# Reshaping a nanobody against cytidine deaminase

The starting design is a nanobody that sits across a helix and a neighbouring strand of a Terrabacteria group cytidine deaminase. All structures and binding effects described here are computed predictions, not laboratory measurements.

Target sequence: MNDGIFKKEWLTEVLEAQSRAYTPYSNFNVGALLITEDDEYIYGANIENAAYPASICAERTALVSAYANNKKKFKAIVIVTDAPGPASPCGVCRQVMKELCHDEMPVYLTSKTGEVIKRTVDDLLPLGFSGKDMD

Starting nanobody: QVQLVESGGGLVQAGGTLKLSCAASGSISNINVMAWYRQAPGKQRELVASITSRGYTIYADSVKGRFTISKDNAENTLYLRMNSLKPEDTAVYYCKASVRRGILRRHYWGQGTQVTVSS

Here is the predicted structure of the unmutated complex.
């Protein structure tokens, strides 16, 4: 049985995370809920910048804050957006997850109405760049 | 610390109504998410309803349209109004709070209140 099996309670937590977004330019809010191997929750939300390349996606805010606080082992991440259905992470966030998460880690794509689609990190970036490619 | 105390359970006939309360005390300003769970004998504890700090609500499919979660911030109290009760709603009902500690969210549970629905 895989750790990180989806729990309906995660929908409420990820919606709470989404409310922390800073999106003055797009008005498109994204929330992320990162679940550690000890079942602790870490919130993420997208933070936009007028220089658009400086914007940080919700998934990245959760993952980098986790690392900065010495939380480095995760069993799942849950993502919610303002889209009418589940939406996939952007390419930058897929690469960040590839770097910081194991390939089989569940990525749950959700909507505000409660739809859930399961992917893995590897599903979202197959054959992705890794530290092994730097040699 | 956060303490959660449930009340309002009891015995009710099918089709009846109950209102559960959960009083929160202690470091309540750090509460983010509150929820009601239930556990029937021999079954796993399951989410019934939850509410975000801004009032967005989620319900288990089995209770949608019959149960309403709400909170009173002035009294620091979470409620569950249960209408059209069925025997399968019989369970111990628990209040849960998701409480901020640094970047983490920790969980606090009440001790539960029994709801029994007779046919």
């Amino acid at each position: 049985m895989n750790d990180g099996i989806f729990k309906k309670e995660w929908l409420t937590e990820v919606l709470e995370a989404q409310s922390r977004a800073y999106t003055p330019y797009s008005n498109f809010n994204v929330g992320a809920l990162l679940i550690t191997e000890d079942d602790e929750y870490i919130y993420g939300a997208n933070i936009e910048n007028a220089a658009y390349p400086a914007s940080i996606c919700a998934e990245r805010t959760a993952l980098v804050s986790a690392y900065a606080n010495n939380k480095k082992k995760f069993k799942a991440i849950v993502i919610v957006t303002d889209a009418p259905g589940p939406a996939s992470p952007c390419g930058v966030c897929r690469q960040v997850m590839k770097e910081l998460c194991h390939d089989e880690m569940p990525v749950y794509l959700t909507s505000k109405t409660g739809e859930v689609i399961k992917r893995t990190v590897d599903d979202l970036l197959p054959l992705g760049f890794s530290g092994k490619d730097m040699d | 610390q956060v303490q959660l105390v449930e009340s309002g359970g009891g015995l009710v006939q099918a089709g009846g109504t109950l209102k559960l309360s959960c009083a929160a005390s202690g470091s309540i300003s750090n509460i983010n998410v509150m929820a009601w769970y239930r556990q029937a004998p021999g079954k796993q504890r399951e989410l019934v309803a939850s509410i975000t700090s801004r009032g967005y609500t989620i319900y288990a499919d089995s209770v949608k349209g019959r149960f309403t979660i709400s909170k009173d911030n002035a009294e620091n109290t979470l409620y569950l109004r249960m209408n059209s009760l069925k025997p399968e709603d019989t369970a111990v009902y628990y209040c849960k709070a998701s409480v901020r500690r640094g970047i983490l969210r920790r969980h606090y549970w009440g001790q539960g209140t029994q709801v029994t629905v007779s046919s």

Numbering is sequential along each chain, rather than following an antibody scheme. CDR1, CDR2 and nearby framework residues cover the target helix from K8 to R20. CDR3 reaches both that helix and the strand from E40 to Y43. Every swap is in the nanobody and is judged against the best design so far.

## 1. R105V

With R105V in CDR3, the nanobody is predicted to bind more tightly. Valine keeps the backbone hydrogen bond to the target's Y41 and still rests against Y41 and Y43. Arginine also put a positive charge beside the target's R20, so relief of repulsion is a likely explanation. The binder's N32 now hydrogen bonds to R20, although its R100 sits near that charge and its Y59 loses a backbone hydrogen bond to the target's K8. The swap is kept.

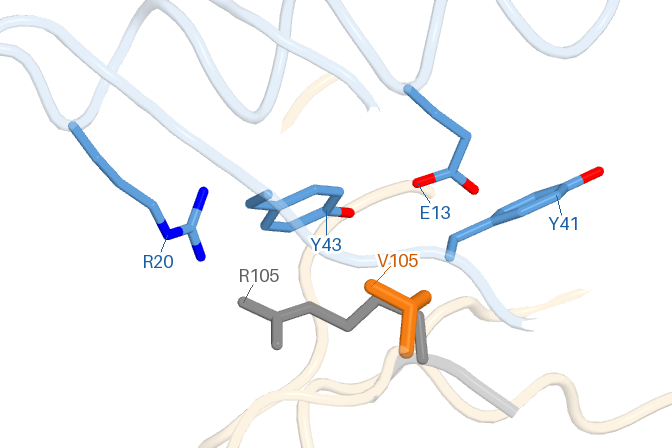
R105V near target E13, R20, Y41 and Y43, with the old side chain gray, the new one orange and target residues blue. In every panel, a dashed line is a polar contact in that particular model; the discussion ignores those that don't recur across predictions.

## 2. Y56E

The CDR2 swap Y56E also gives tighter predicted binding. Tyrosine lay against the target's L15 and hydrogen bonded to the K112 backbone, whereas glutamate only grazes both. The gain may come from placing negative charge near that lysine, or from CDR2 settling closer: the binder's T52 now meets the target's T12, while I58 reaches K8 and Y59 regains its bond there. E56 is carried forward.

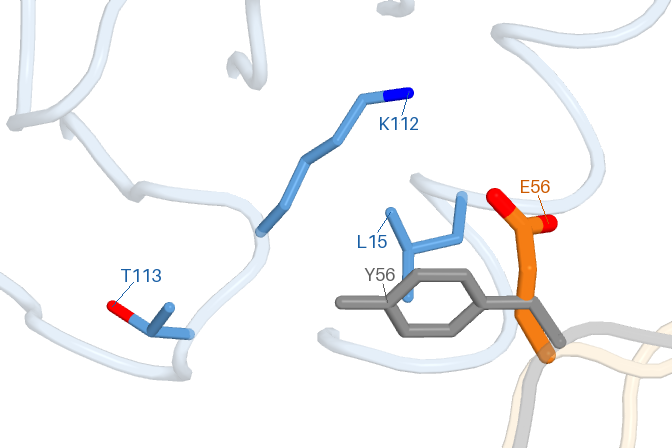
Y56E beside target L15, K112 and T113.

## 3. L104V

L104V in CDR3 leaves predicted binding about the same. Valine retains leucine's contacts with the target's E40 and I42 and adds K71, so either branched hydrophobic residue seems adequate. L104 stays.

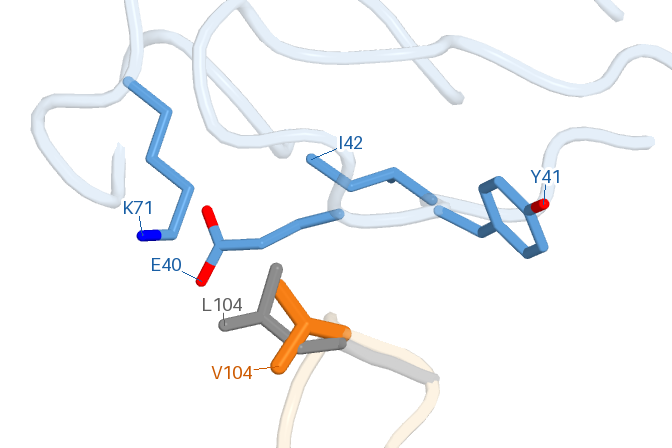
L104V with target E40, Y41, I42 and K71.

## 4. N30R and L104V

Combining N30R with L104V makes no appreciable difference to predicted binding. V104 makes the same contacts as before, and CDR1 position 30 has no lasting hold on the target as either asparagine or arginine. Neither swap is kept.

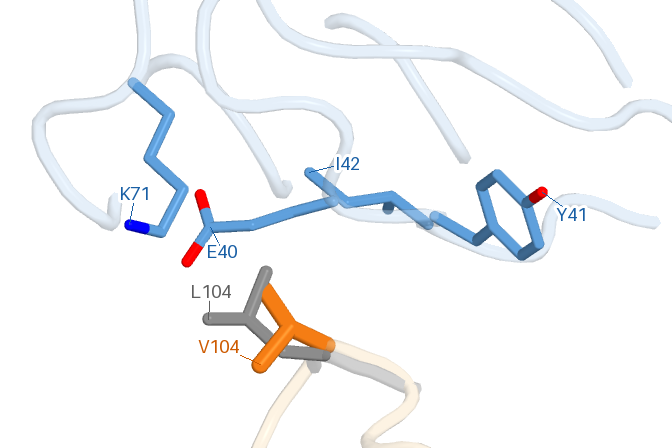
L104V in the double variant, near target E40, Y41, I42 and K71.

## 5. E56K

The E56K variant is predicted to bind more weakly. Where glutamate brushed the target's L15 and K112, lysine brings a like charge close to K112, and the binder's I58 loses L15. New contacts elsewhere, including a salt bridge from the binder's R106 to the target's E40, do not compensate. Repulsion is the probable cause, and E56 stays.

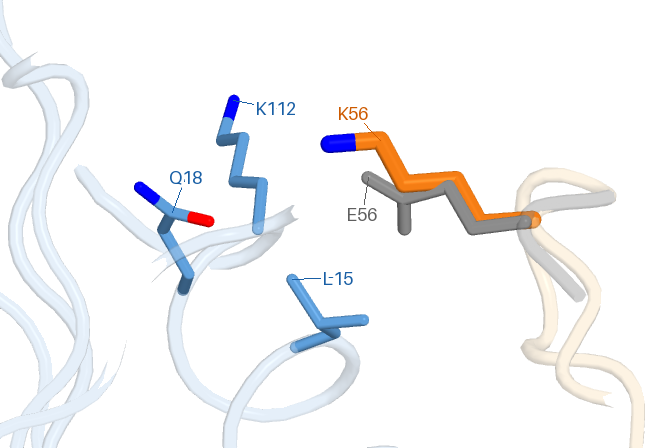
E56K near target L15, Q18 and K112.

## 6. I58V and R100L

Together, I58V and R100L are predicted to tighten binding. In CDR2, isoleucine touched the target's K8, L11 and L15, while the smaller valine sits against K8 and T12. In CDR3, leucine removes the positive charge near the target's R20 and leans on Y43. Either could help, and this variant cannot apportion the credit. Both enter the best design so far.

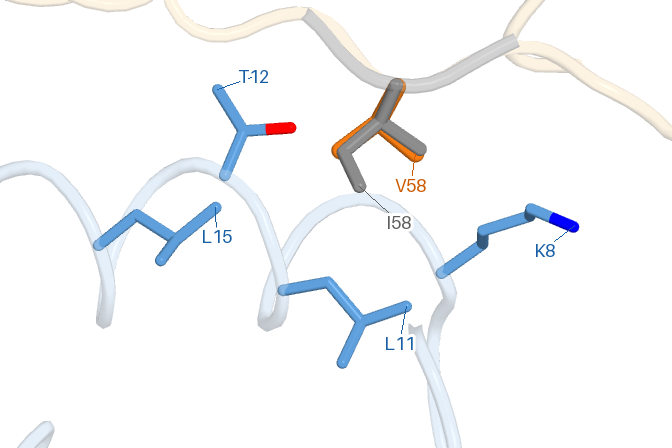
I58V with target K8, L11, T12 and L15.

## 7. E56F and L100F

E56F with L100F is predicted to bind much more weakly. F56 rests on the target's L15 but offers no negative charge to K112, and F100 touches R20 as well as leucine's partner Y43. The binder's T52 also loses the target's T12. The added aromatic contact evidently does not cover the costs, and both swaps are dropped.

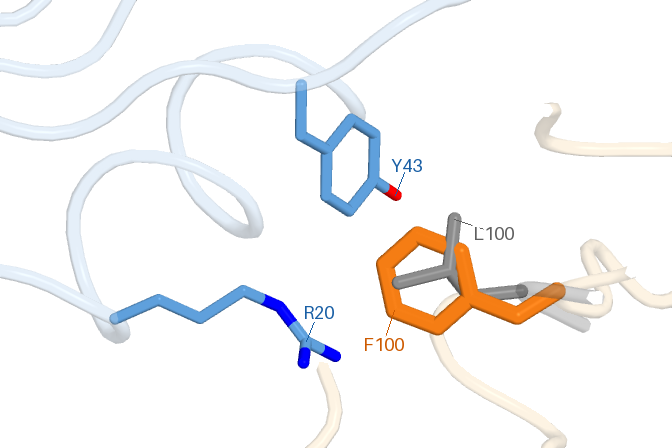
L100F in the double variant, beside target R20 and Y43.

## 8. V58F and L104G

Predicted binding is far weaker with V58F and L104G. F58 trades the target's K8 and T12 for L11, and the binder's Y59 hydrogen bond and D61 salt bridge to K8 both disappear. Glycine gives up the target's E40 and I42, merely skimming Y41. With grip lost on helix and strand alike, neither swap can be singled out, and neither is kept.

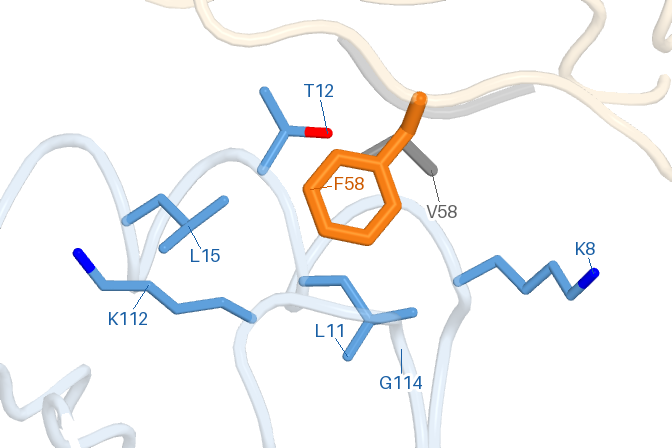
V58F among target K8, L11, T12, L15, K112 and G114.

## 9. L104V and V105A

The pair L104V and V105A weakens predicted binding. A105 keeps the backbone hydrogen bond to the target's Y41 and the contact with Y43, but no longer nestles against Y41. V104 touches E40 and K71 but misses I42. Since L104V alone was neutral, alanine is the likelier culprit, perhaps too small to seat the loop. Both are discarded.

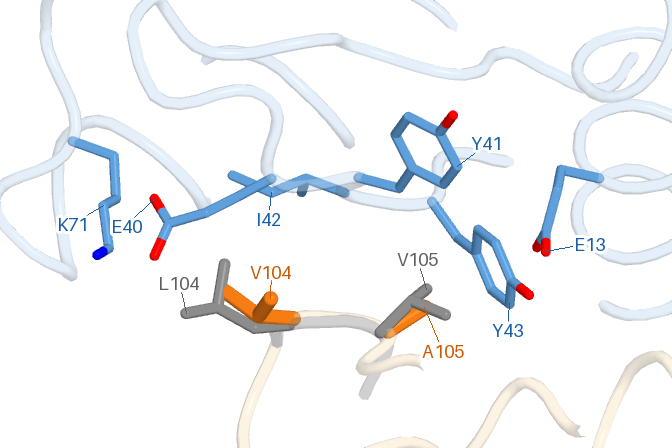
L104V and V105A with target E13, E40, Y41, I42, Y43 and K71.

## 10. T52K

T52K in CDR2 is predicted to bind far more weakly, and the model cannot place the nanobody reliably. Threonine fits against the target's T12, L15 and E16, where a long, charged side chain probably lacks room, though no trustworthy structure confirms this. T52 stays.

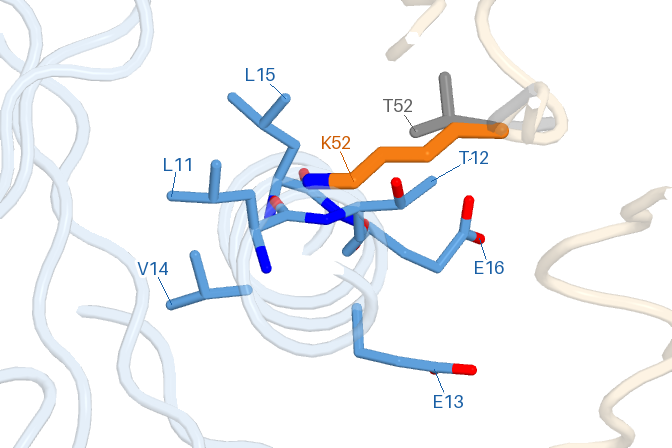
T52K laid onto the earlier design's pose, against target residues L11 through E16.

## 11. N32G and K96T

With N32G and K96T, predicted binding is essentially unchanged. G32 loses the hydrogen bond to the target's R20 and most contact with E16, while T96 gives up the salt bridge to E9. New links may offset this: the binder's E56 pairs with the target's K112, and its H107 hydrogen bonds to the target's E13. The swaps are not adopted.

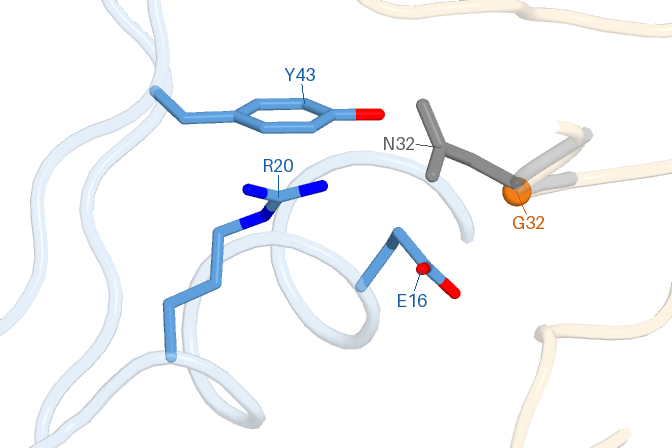
N32G near target E16, R20 and Y43.

## 12. R54L and V58N

The CDR2 swaps R54L and V58N make predicted binding much weaker. L54 keeps arginine's contact with the target's S19 and removes a like charge near K112, which looks harmless. N58 replaces valine's packing against the target's K8 and T12 with a hydrogen bond to T12. The binder's Y59 and D61 release K8, and T52 loses T12. That pattern points to position 58 without isolating it. Neither swap is kept.

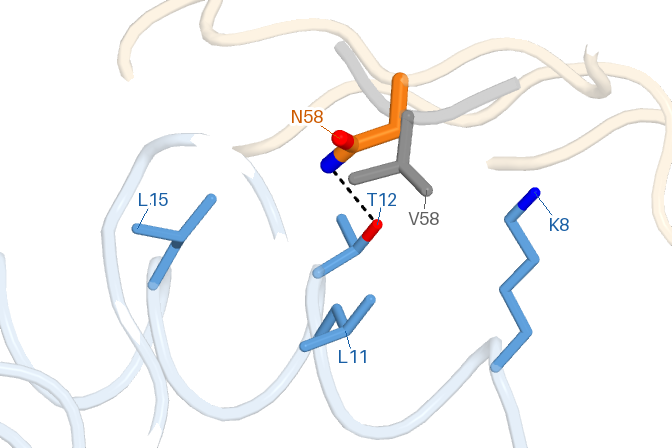
V58N with target K8, L11, T12 and L15.

## 13. S50N and E56S

A large drop in predicted binding follows S50N with E56S. Like serine, N50 touches and hydrogen bonds to the target's T12, while S56 grazes L15 but loses K112. These modest changes do not explain the size of the drop, though crowding at 50 and lost charge at 56 are candidates. Both are dropped.

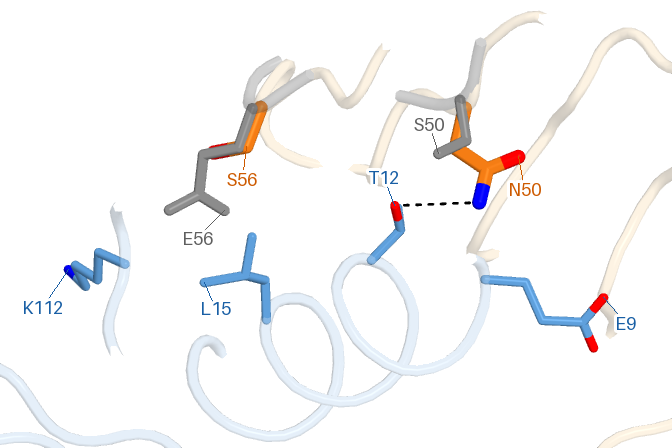
S50N and E56S near target E9, T12, L15 and K112.

## 14. L100R and L104Y

L100R with L104Y is predicted to bind more weakly. Arginine gives up the target's Y43 and again sits near R20, while Y104 preserves the contacts with E40 and I42. Restored repulsion is a reasonable reading, although the bulkier tyrosine may contribute. Both leucines stay.

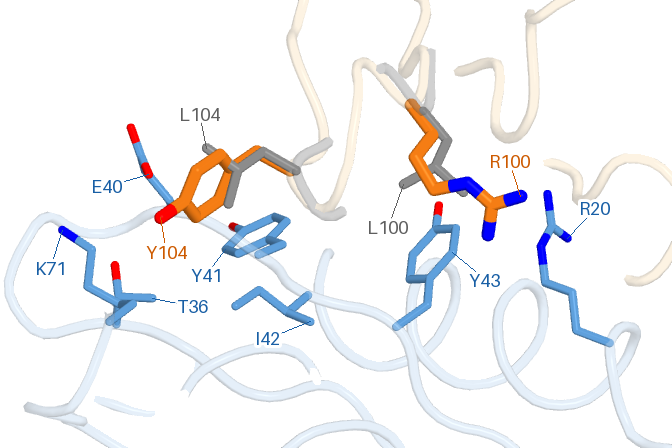
L100R and L104Y with target R20, T36, E40, Y41, I42, Y43 and K71.

## 15. S50Q and T52K

The variant carrying S50Q and T52K is predicted to bind far more weakly, with no dependable placement on the target. Both swaps lengthen small side chains that sat against the target's T12. T52K did this much alone, so we learn little about glutamine. Neither is kept.

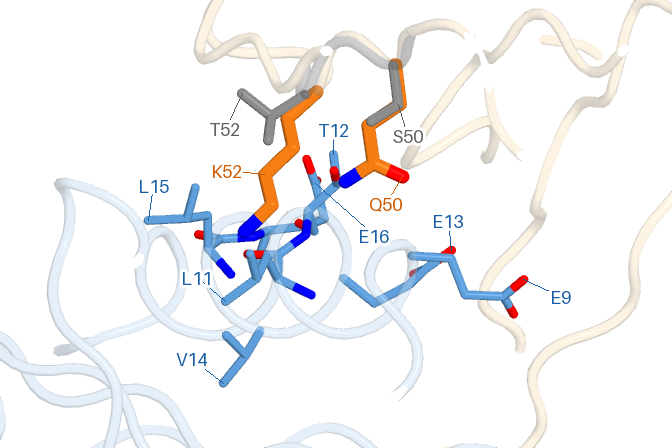
S50Q and T52K laid onto the earlier design's pose, near target E9 and L11 through E16.

## 16. I103P

Weaker binding is predicted for I103P in CDR3. Isoleucine spans the target's I42 and N69, whereas proline reaches only N69. Lost hydrophobic contact, possibly with a constrained backbone, would account for this. I103 stays.

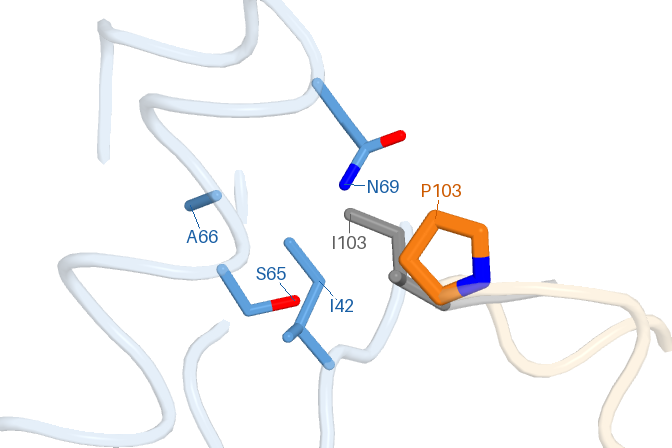
I103P beside target I42, S65, A66 and N69.

## 17. L100F

On its own, L100F weakens predicted binding. The ring keeps the target's Y43 and adds R20, so lost contact is not the explanation; it may simply fit less comfortably. The drop is smaller than in variant 7, suggesting that E56F added its own cost there. The swap is discarded.

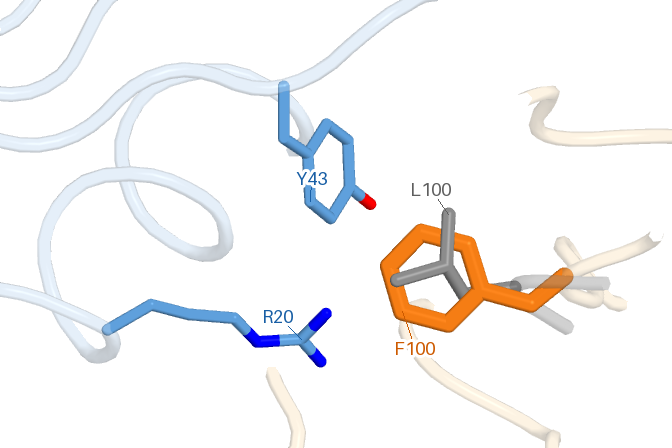
L100F alone, with target R20 and Y43.

## 18. L100N

L100N is predicted to bind about as tightly as the best design so far. Asparagine exchanges contact with the target's Y43 for a hydrogen bond to R20, while the binder's N32 takes up Y43. A modest, uncharged side chain seems to matter more here than hydrophobicity. L100 is retained.

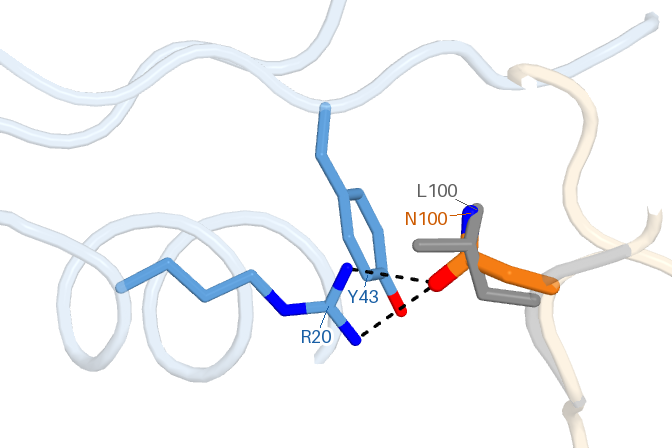
L100N with target R20 and Y43.

## What this target wants

The best design overall is variant 6, carrying Y56E, I58V, R100L and R105V. It has a confidently modelled interface and is predicted to bind far more tightly than the start.

Final nanobody: QVQLVESGGGLVQAGGTLKLSCAASGSISNINVMAWYRQAPGKQRELVASITSRGETVYADSVKGRFTISKDNAENTLYLRMNSLKPEDTAVYYCKASVLRGILVRHYWGQGTQVTVSS

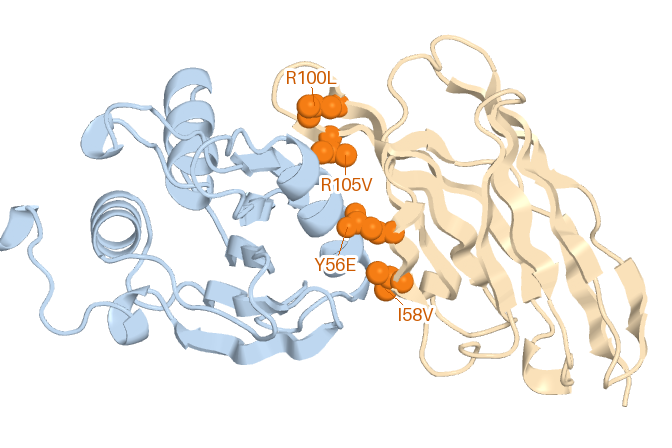
The final complex, target pale blue and nanobody pale orange, with side chains that differ from the start as orange spheres.

Along the target helix, the predictions favor compact binder residues: threonine at 52, serine at 50 and valine at 58. Lysine at 52 is strongly disfavored, and aromatic or polar replacements at 58 fared badly in paired swaps. These positions lie between the binder's Y59 and D61, which hold the target's K8, and its S53, which hydrogen bonds to the target's E16.

Along the target strand, they favor aliphatic CDR3 side chains: isoleucine at 103, leucine or valine at 104, and valine at 105, whose backbone pairs with the target's Y41. Proline at 103 is best avoided, as is, probably, trimming 104 to glycine or 105 to alanine.

Near the target's basic residues, the predictions favor glutamate at 56, facing K112, and leucine or asparagine at 100, facing R20. Avoid positive charge at 56, 100 and 105, and aromatic bulk at 56 and 100.